Side-chain preferences of a minibinder against a dirigent protein

The surface covered by the binder was a stretch of β-strands and adjoining loops on a dirigent protein from Chloroflexota. The strands carried aromatic and aliphatic side chains among polar ones, while the loops were made up largely of small residues, prolines and asparagines. The binder was a helical miniprotein of 65 residues.

The target sequence was: MLGEKLGQIVGPIKTSVLPANGPNPRFENSVEGSGTLAGVDVNCMATYTSDMQSDGSLYGECPNQGVIMTQTGEVATFRATGVGKFNSEGGIDFGGVAYFRTSTTALESLNSAVVVYTFKIDANNIATWDLWEWKY

The starting binder sequence was: MMTPEERARQARIEGYVAALRYVKGILKKYGPTENFEDLIRELQEYIVKEFGDDMDPELLAEVRQ

Here is the predicted structure of the unmutated complex.
Amino acid sequence: MLGEKLGQIVGPIKTSVLPANGPNPRFENSVEGSGTLAGVDVNCMATYTSDMQSDGSLYGECPNQGVIMTQTGEVATFRATGVGKFNSEGGIDFGGVAYFRTSTTALESLNSAVVVYTFKIDANNIATWDLWEWKY
Amino acid sequence: MMTPEERARQARIEGYVAALRYVKGILKKYGPTENFEDLIRELQEYIVKEFGDDMDPELLAEVRQ
């Protein structure tokens, strides 16, 4: 069941085109953002792919290519998957799940968390990543 | 009232048109490159071939631009 909100991270995205799967575009996206996660101020850097599917939806994947950094140098890595769609405002909406790994005490509560998220990209390529715990 | 099959096809049309608009938006921001122009042309050709008979004329004209 949906639990506590863990944070929000906001930042710009840069997008490159990857070789398509037939008519279906594929994109590589780089994000740099900042915000809060697990009660701590953080920066985030990630590279993820987004692949259009034949039904018009998107599949997104960040295969351990995400990094969270605190202001004092603590680090967590993450992986994520999601599904999405182009929205009516010229951007993209994703929903999905992320998993974090860290050896630091500041972020260690994330190691056992199932994290569900929305990741919304506006027409100006600014992404808003909202994260909640999924209680199990 | 649309059947489930008609809704699915309409959703595909909307998805590919949205993808085309998105790529054109990227090209406008970053300038033309051969890869973006190739993708736009391939999307335009696919949309027209696959869905052209099922599209409003104004939308089809937009796709061809």

All structures and binding outcomes described here were computed, and none was measured. A script chose the substitutions, each made in the binder, and every mutant was built on and compared with the running best. Initially this was the starting design, which could not be placed on the target with confidence.

Binding to the target under Y16V was predicted to be impaired. The substitution exchanged a large aromatic side chain in the first helix for a short, β-branched one. Neither design had a reliable placement on the target, so the decline could not be traced to a contact.

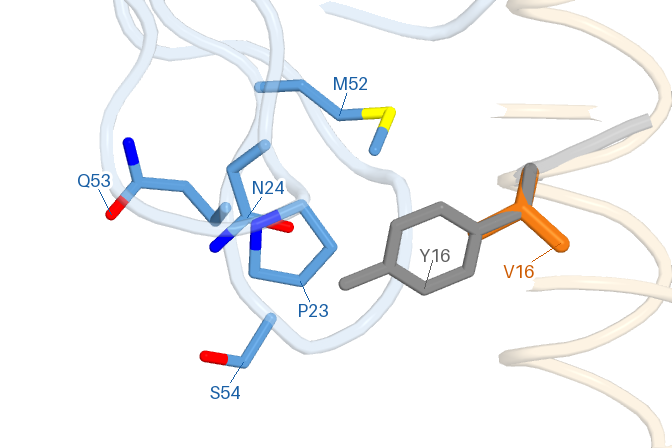
Y16V beside target P23, N24, M52, Q53 and S54, with the old side chain in gray, the new one in orange and target residues in blue. These views use one predicted model apiece and draw its polar contacts as dashes; the text goes by what most predictions agree on, which may be fewer bonds.

Modelled binding after Y46V was worse than that of the running best. This was the same exchange in the second helix, again without a trustworthy pose. Valine offers less surface than tyrosine and is a modest helix former, and either property may have mattered.

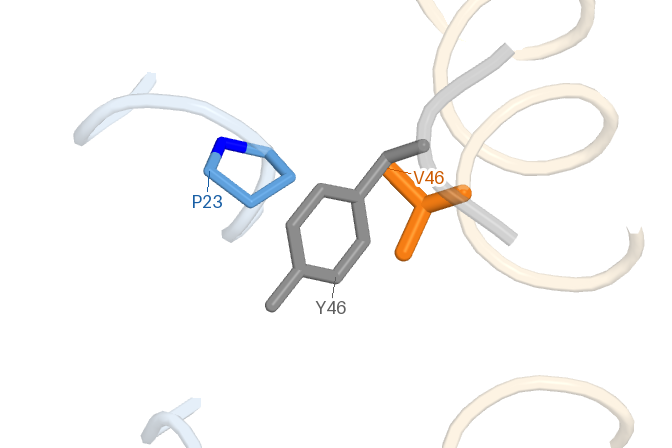
Y46V shown with target P23.

The computed effect of Y16R was unfavorable for binding. Arginine kept a long side chain at binder position 16 but replaced the ring with a flexible, positively charged group. No contacts could be assigned, although the result suggested that length alone did not stand in for tyrosine.

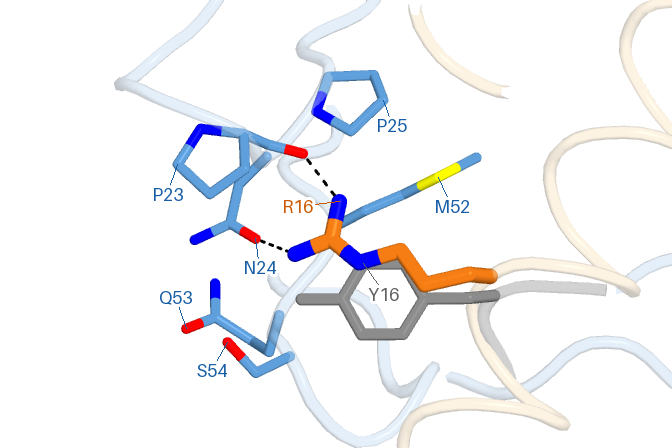
Y16R shown with target P23, N24, P25, M52, Q53 and S54.

According to the model, L39F probably lowered affinity for the target. This position in the second helix stayed hydrophobic but acquired a larger, flatter side chain. The binding geometry remained uncertain, so a poorer fit of the ring was only a conjecture.

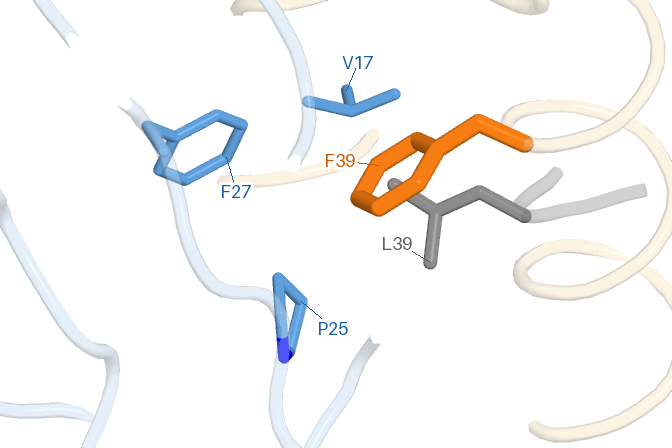
L39F shown with target V17, P25 and F27.

Predicted binding after A19L moved downward relative to the running best. Leucine added considerable bulk where the first helix had carried only a methyl group. The position may have had little room to spare, but there was no dependable complex in which to check this.

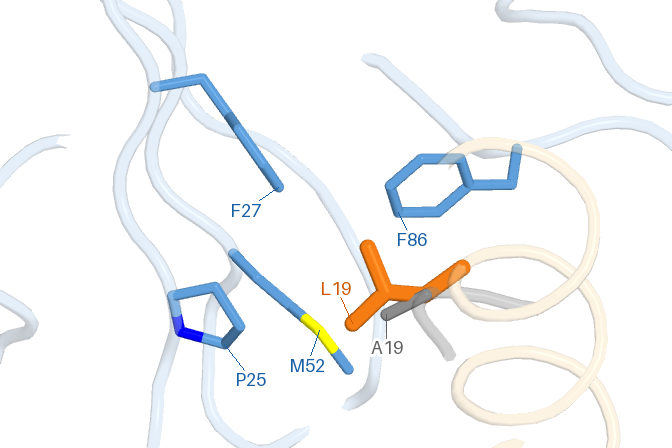
A19L shown with target P25, F27, M52 and F86.

Binding under Y16F was computed to be impaired. Phenylalanine retained the ring and removed only the hydroxyl group. The comparison therefore implied a role for that hydroxyl, even though neither design was positioned securely enough to reveal a partner for it.

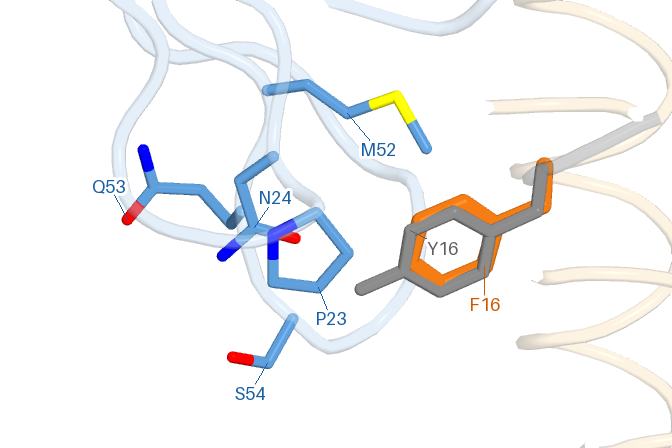
Y16F shown with target P23, N24, M52, Q53 and S54.

After Y46E, the binder was expected to bind less well than the running best. Glutamate suits a helix but is charged and lacks a broad nonpolar face. With the pose unresolved, the simplest inference from both substitutions at position 46 was that the tyrosine ring was missed.

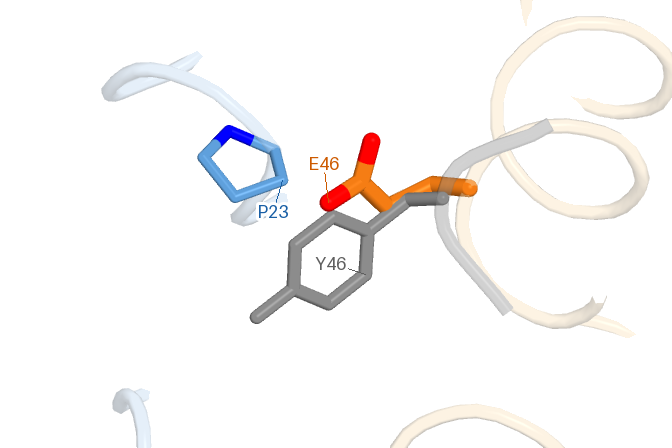
Y46E shown with target P23.

Y16N had an unfavorable predicted effect on binding. Asparagine can form hydrogen bonds, but it is much shorter than tyrosine and has no ring. Polarity alone thus seemed insufficient at this position, though there was again no credible interface to inspect.

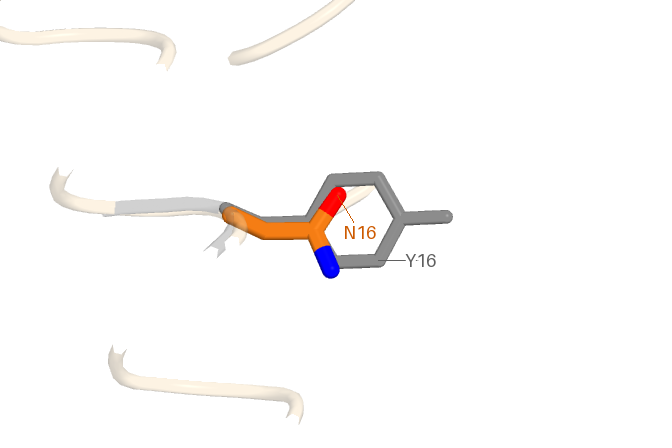
Y16N with the old binder laid onto the new pose and no target residue near enough to draw.

In the model, R12N probably reduced affinity for the target. It replaced a long, positively charged side chain in the first helix with a short, neutral amide that favors helices less. Without a settled pose, the contributions of reach, charge and helix stability could not be separated.

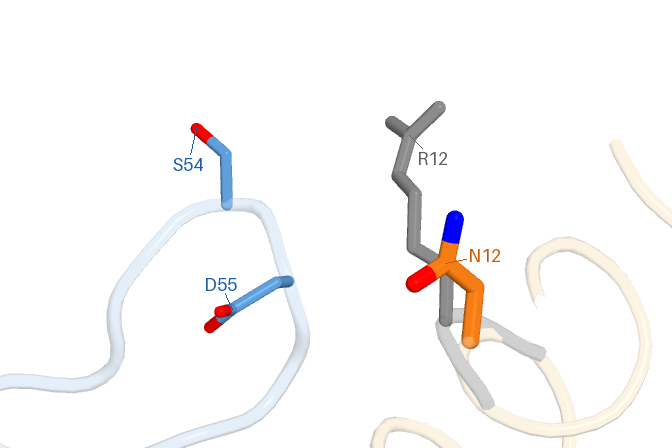
R12N shown with target S54 and D55.

Computed binding after A11S moved neither up nor down to any clear extent. The added hydroxyl in the first helix appeared to be tolerated, and the placement of the binder stayed uncertain. The starting design remained the running best.

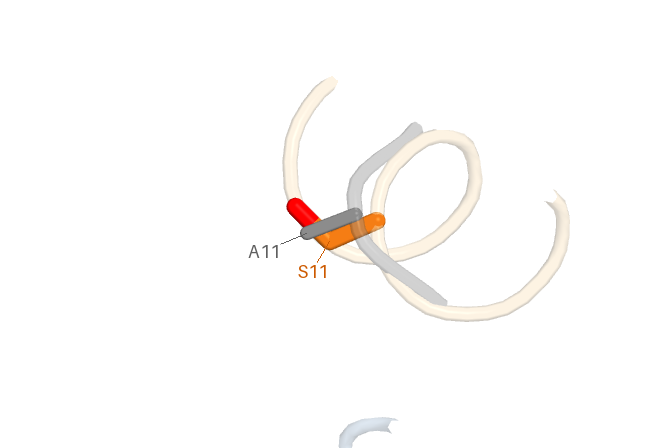
A11S, with no target residue near enough to draw.

Binding to the target under E42L was predicted to be greatly improved. The binder now adopted a well-defined pose, in which L42 of the second helix grazed target loop residues A20 and G22. Such light contact did not by itself explain so large a change. Plausibly, glutamate had been costly beside this loop, because a carboxylate that sheds water needs a polar partner, whereas leucine pays no such penalty. E42L was carried forward.

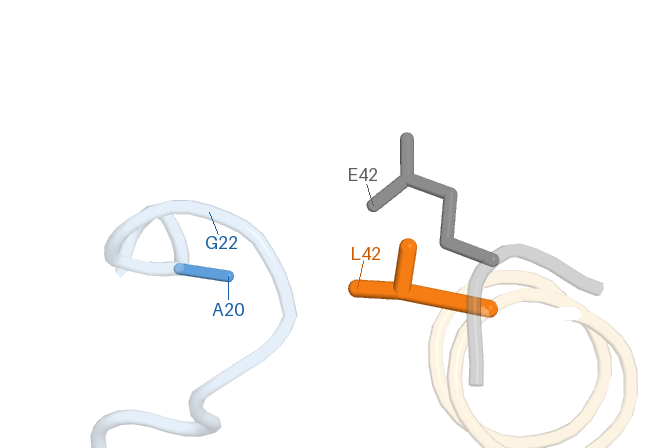
E42L shown with target A20 and G22.

Modelled binding after Y22I was far worse than that of the running best. Binder Y22, in the first helix, had rested against target strand residues F86, G91 and I92, and with isoleucine the complex could no longer be assembled with confidence. Hydrophobicity was apparently not enough, and this patch seemed to need the reach and flat face of the ring.

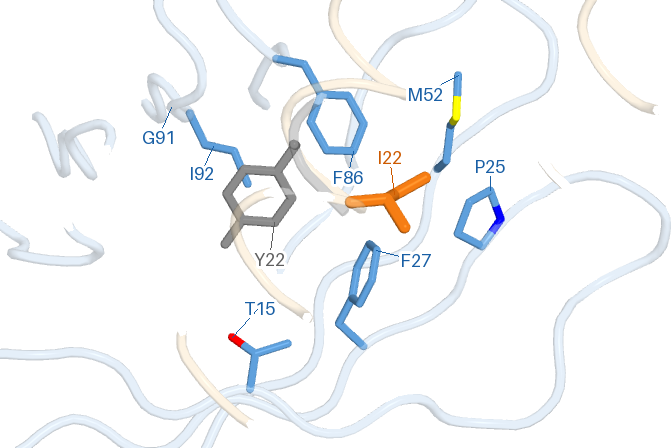
Y22I laid onto the earlier design's pose, with target T15, P25, F27, M52, F86, G91 and I92.

The computed effect of K29Y was favorable for binding. Binder K29, in the first helix, had lain against target N124 and formed a hydrogen bond to its backbone. Tyrosine gave up that bond but packed against both N124 and N125, while neighboring binder Y30 gained a hydrogen bond to the backbone of target T15. The wider contact, the new bond or both may have supplied the benefit. The running best became E42L+K29Y.

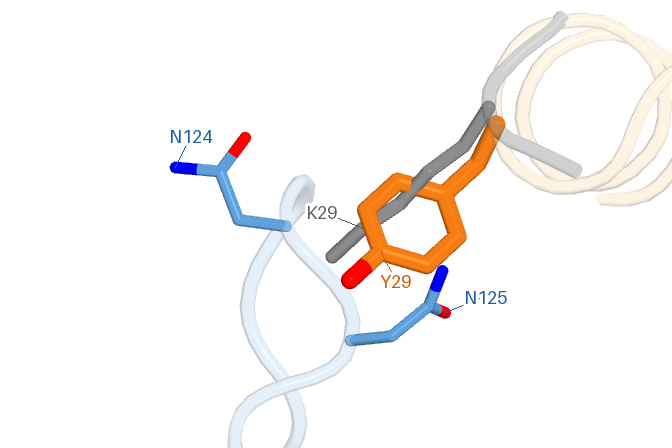
K29Y shown with target N124 and N125.

According to the model, Y30D probably lowered affinity for the target. From the first helix, Y30 had formed hydrogen bonds to the backbone of target I13 and T15, whereas aspartate held no persistent contact. Binder Y22 also lost its packing against target G91. Aspartate was presumably too short to reach the strand, and its carboxylate could not donate a hydrogen bond as the hydroxyl could.

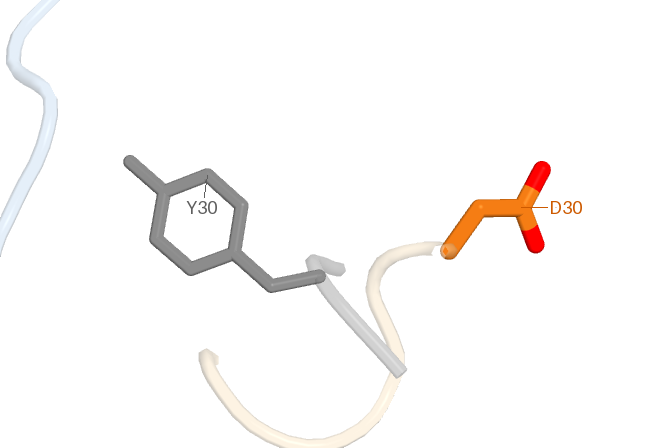
Y30D with the old binder laid onto the new pose and no target residue near enough to draw.

Predicted binding after Y29R stayed about level with the running best. Arginine lay against target N124 and formed hydrogen bonds to its backbone and to N125, in place of the tyrosine's packing on both. Arginine and tyrosine each reached N125, which lysine had not, suggesting that engaging both asparagines mattered more than the chemistry used to do so. Y29 was retained.

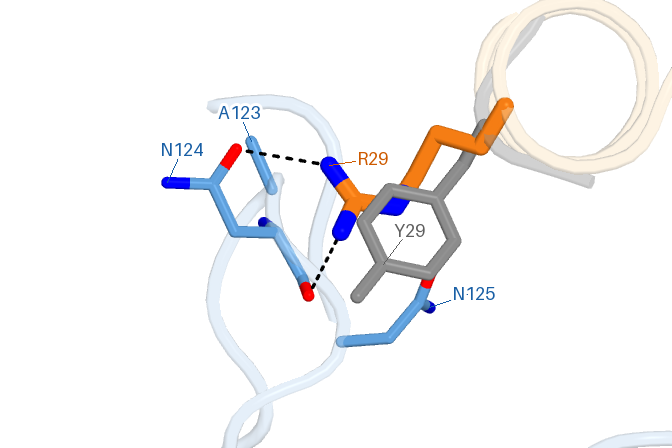
Y29R shown with target A123, N124 and N125.

Binding under L43M was computed to be severely impaired. Both side chains met target P25 from the second helix, so the direct contact did not account for the drop. However, binder L39, one turn away, lost its packing against target F27. Branched leucine may have braced this hydrophobic cluster in a way that the more flexible methionine could not.

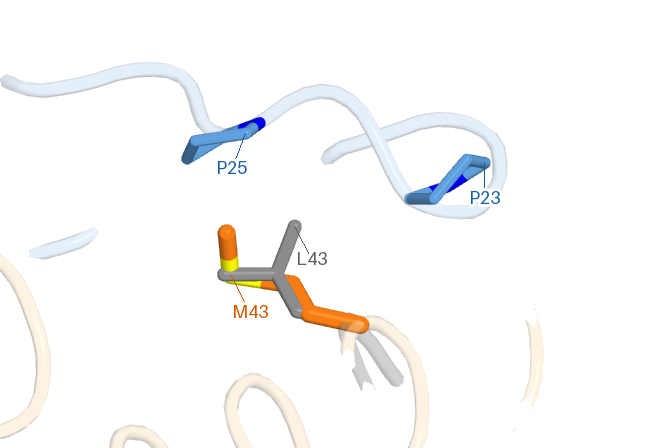
L43M shown with target P23 and P25.

After L42A, the binder was expected to bind far less well than the running best. Leucine had brushed target A20, G22 and P23, and alanine maintained no contact with the target. Since alanine is also uncharged, removal of the glutamate was unlikely to be the whole explanation for E42L. Nonpolar bulk extending to the loop appeared to count as well.

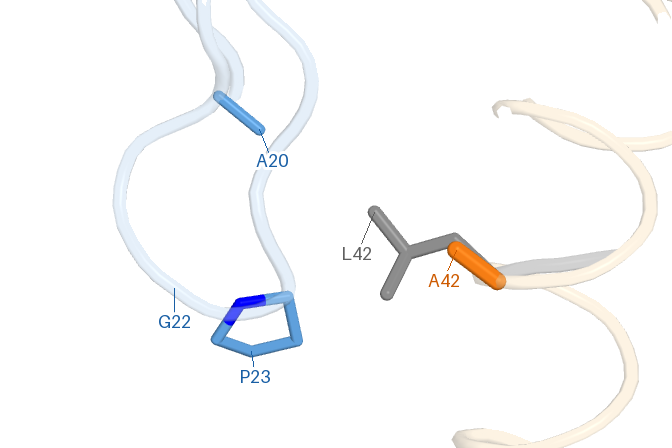
L42A shown with target A20, G22 and P23.

Y16N, made this time on E42L+K29Y, had a strongly unfavorable predicted effect. In the running best, binder Y16 formed a hydrogen bond to target N24 and leaned on M52, while the mutant had no reliable pose. This dual role offered a reading of the whole series at position 16: phenylalanine lacked the hydroxyl, asparagine and arginine lacked the ring that positioned it, and valine lacked both.

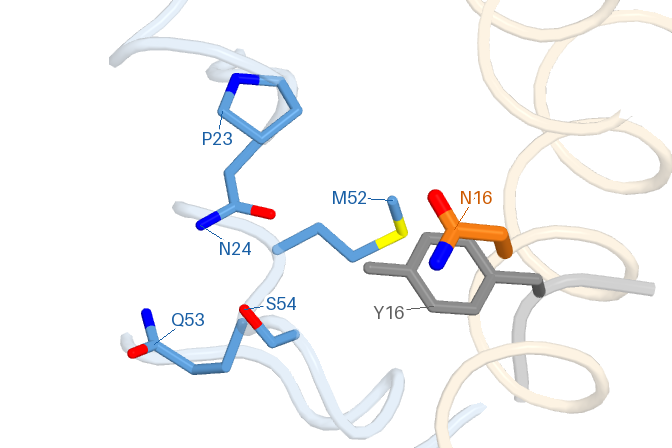
Y16N shown with target P23, N24, M52, Q53 and S54.

In the model, I26L probably raised affinity for the target. Binder I26, in the first helix, had only skimmed target N125, whereas leucine settled against strand residues T15 and F27. The two side chains are isomers, so the gain most likely came from shape, with the branch lying one carbon farther from the backbone. Binder Y22 lost its contact with target G91, as it had under Y30D, which suggested that this contact was dispensable. I26L was carried forward.

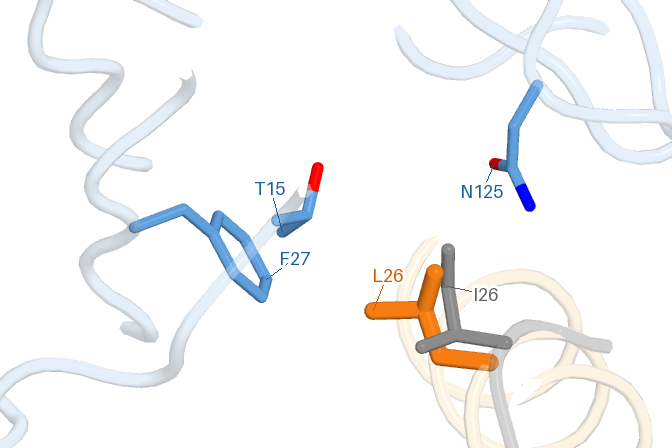
I26L shown with target T15, F27 and N125.

The best design overall was I26L+K29Y+E42L. It was predicted to bind far better than the starting design, and its interface was modelled with confidence.

Its sequence was: MMTPEERARQARIEGYVAALRYVKGLLKYYGPTENFEDLIRLLQEYIVKEFGDDMDPELLAEVRQ

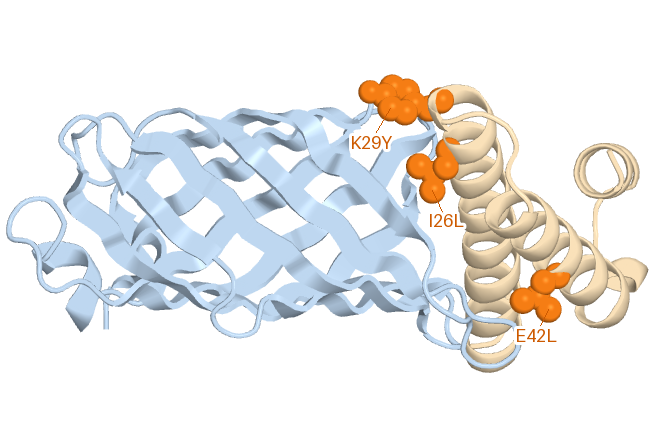
The whole final complex, with the target in pale blue, the binder in pale orange and the side chains of I26L+K29Y+E42L as orange spheres.

Taken together, the predictions favored a closely fitted hydrophobic face over the target's strands. On the first helix of the binder, A18 met target F86, A19 met M52 and F86, Y22 covered F27, F86 and I92, V23 met F27, and L26 met T15 and F27. Among the variants compared, the preferred side chains were a small one at 19, an aromatic one at 22 and leucine at 26. On the second helix, binder F36 and L39 shared target V17, L39 also reached P25 and F27, L43 met P25, and L42 and Y46 lay against P23. This region favored leucine at 39, 42 and 43 and tyrosine at 46. Binder A18, V23 and F36 were never varied, so their roles rested on the modelled structure alone.

Around this center, the predictions favored long side chains able to reach polar partners. Binder R12 formed a hydrogen bond to the backbone of target S54 and lay against D55, Y16 bridged target N24 and M52, and Y30 bonded to the backbone of target I13 and T15. At binder position 29, either tyrosine or arginine served to reach target N125. The changes to avoid, on these predictions, were shortening the side chains at 12, 16 and 30, removing the hydroxyl at 16 or the rings at 22 and 46, enlarging 19 or 39, exchanging L43 for methionine, and placing an acidic or small residue at 42 or 46 beside the target's proline-rich loop.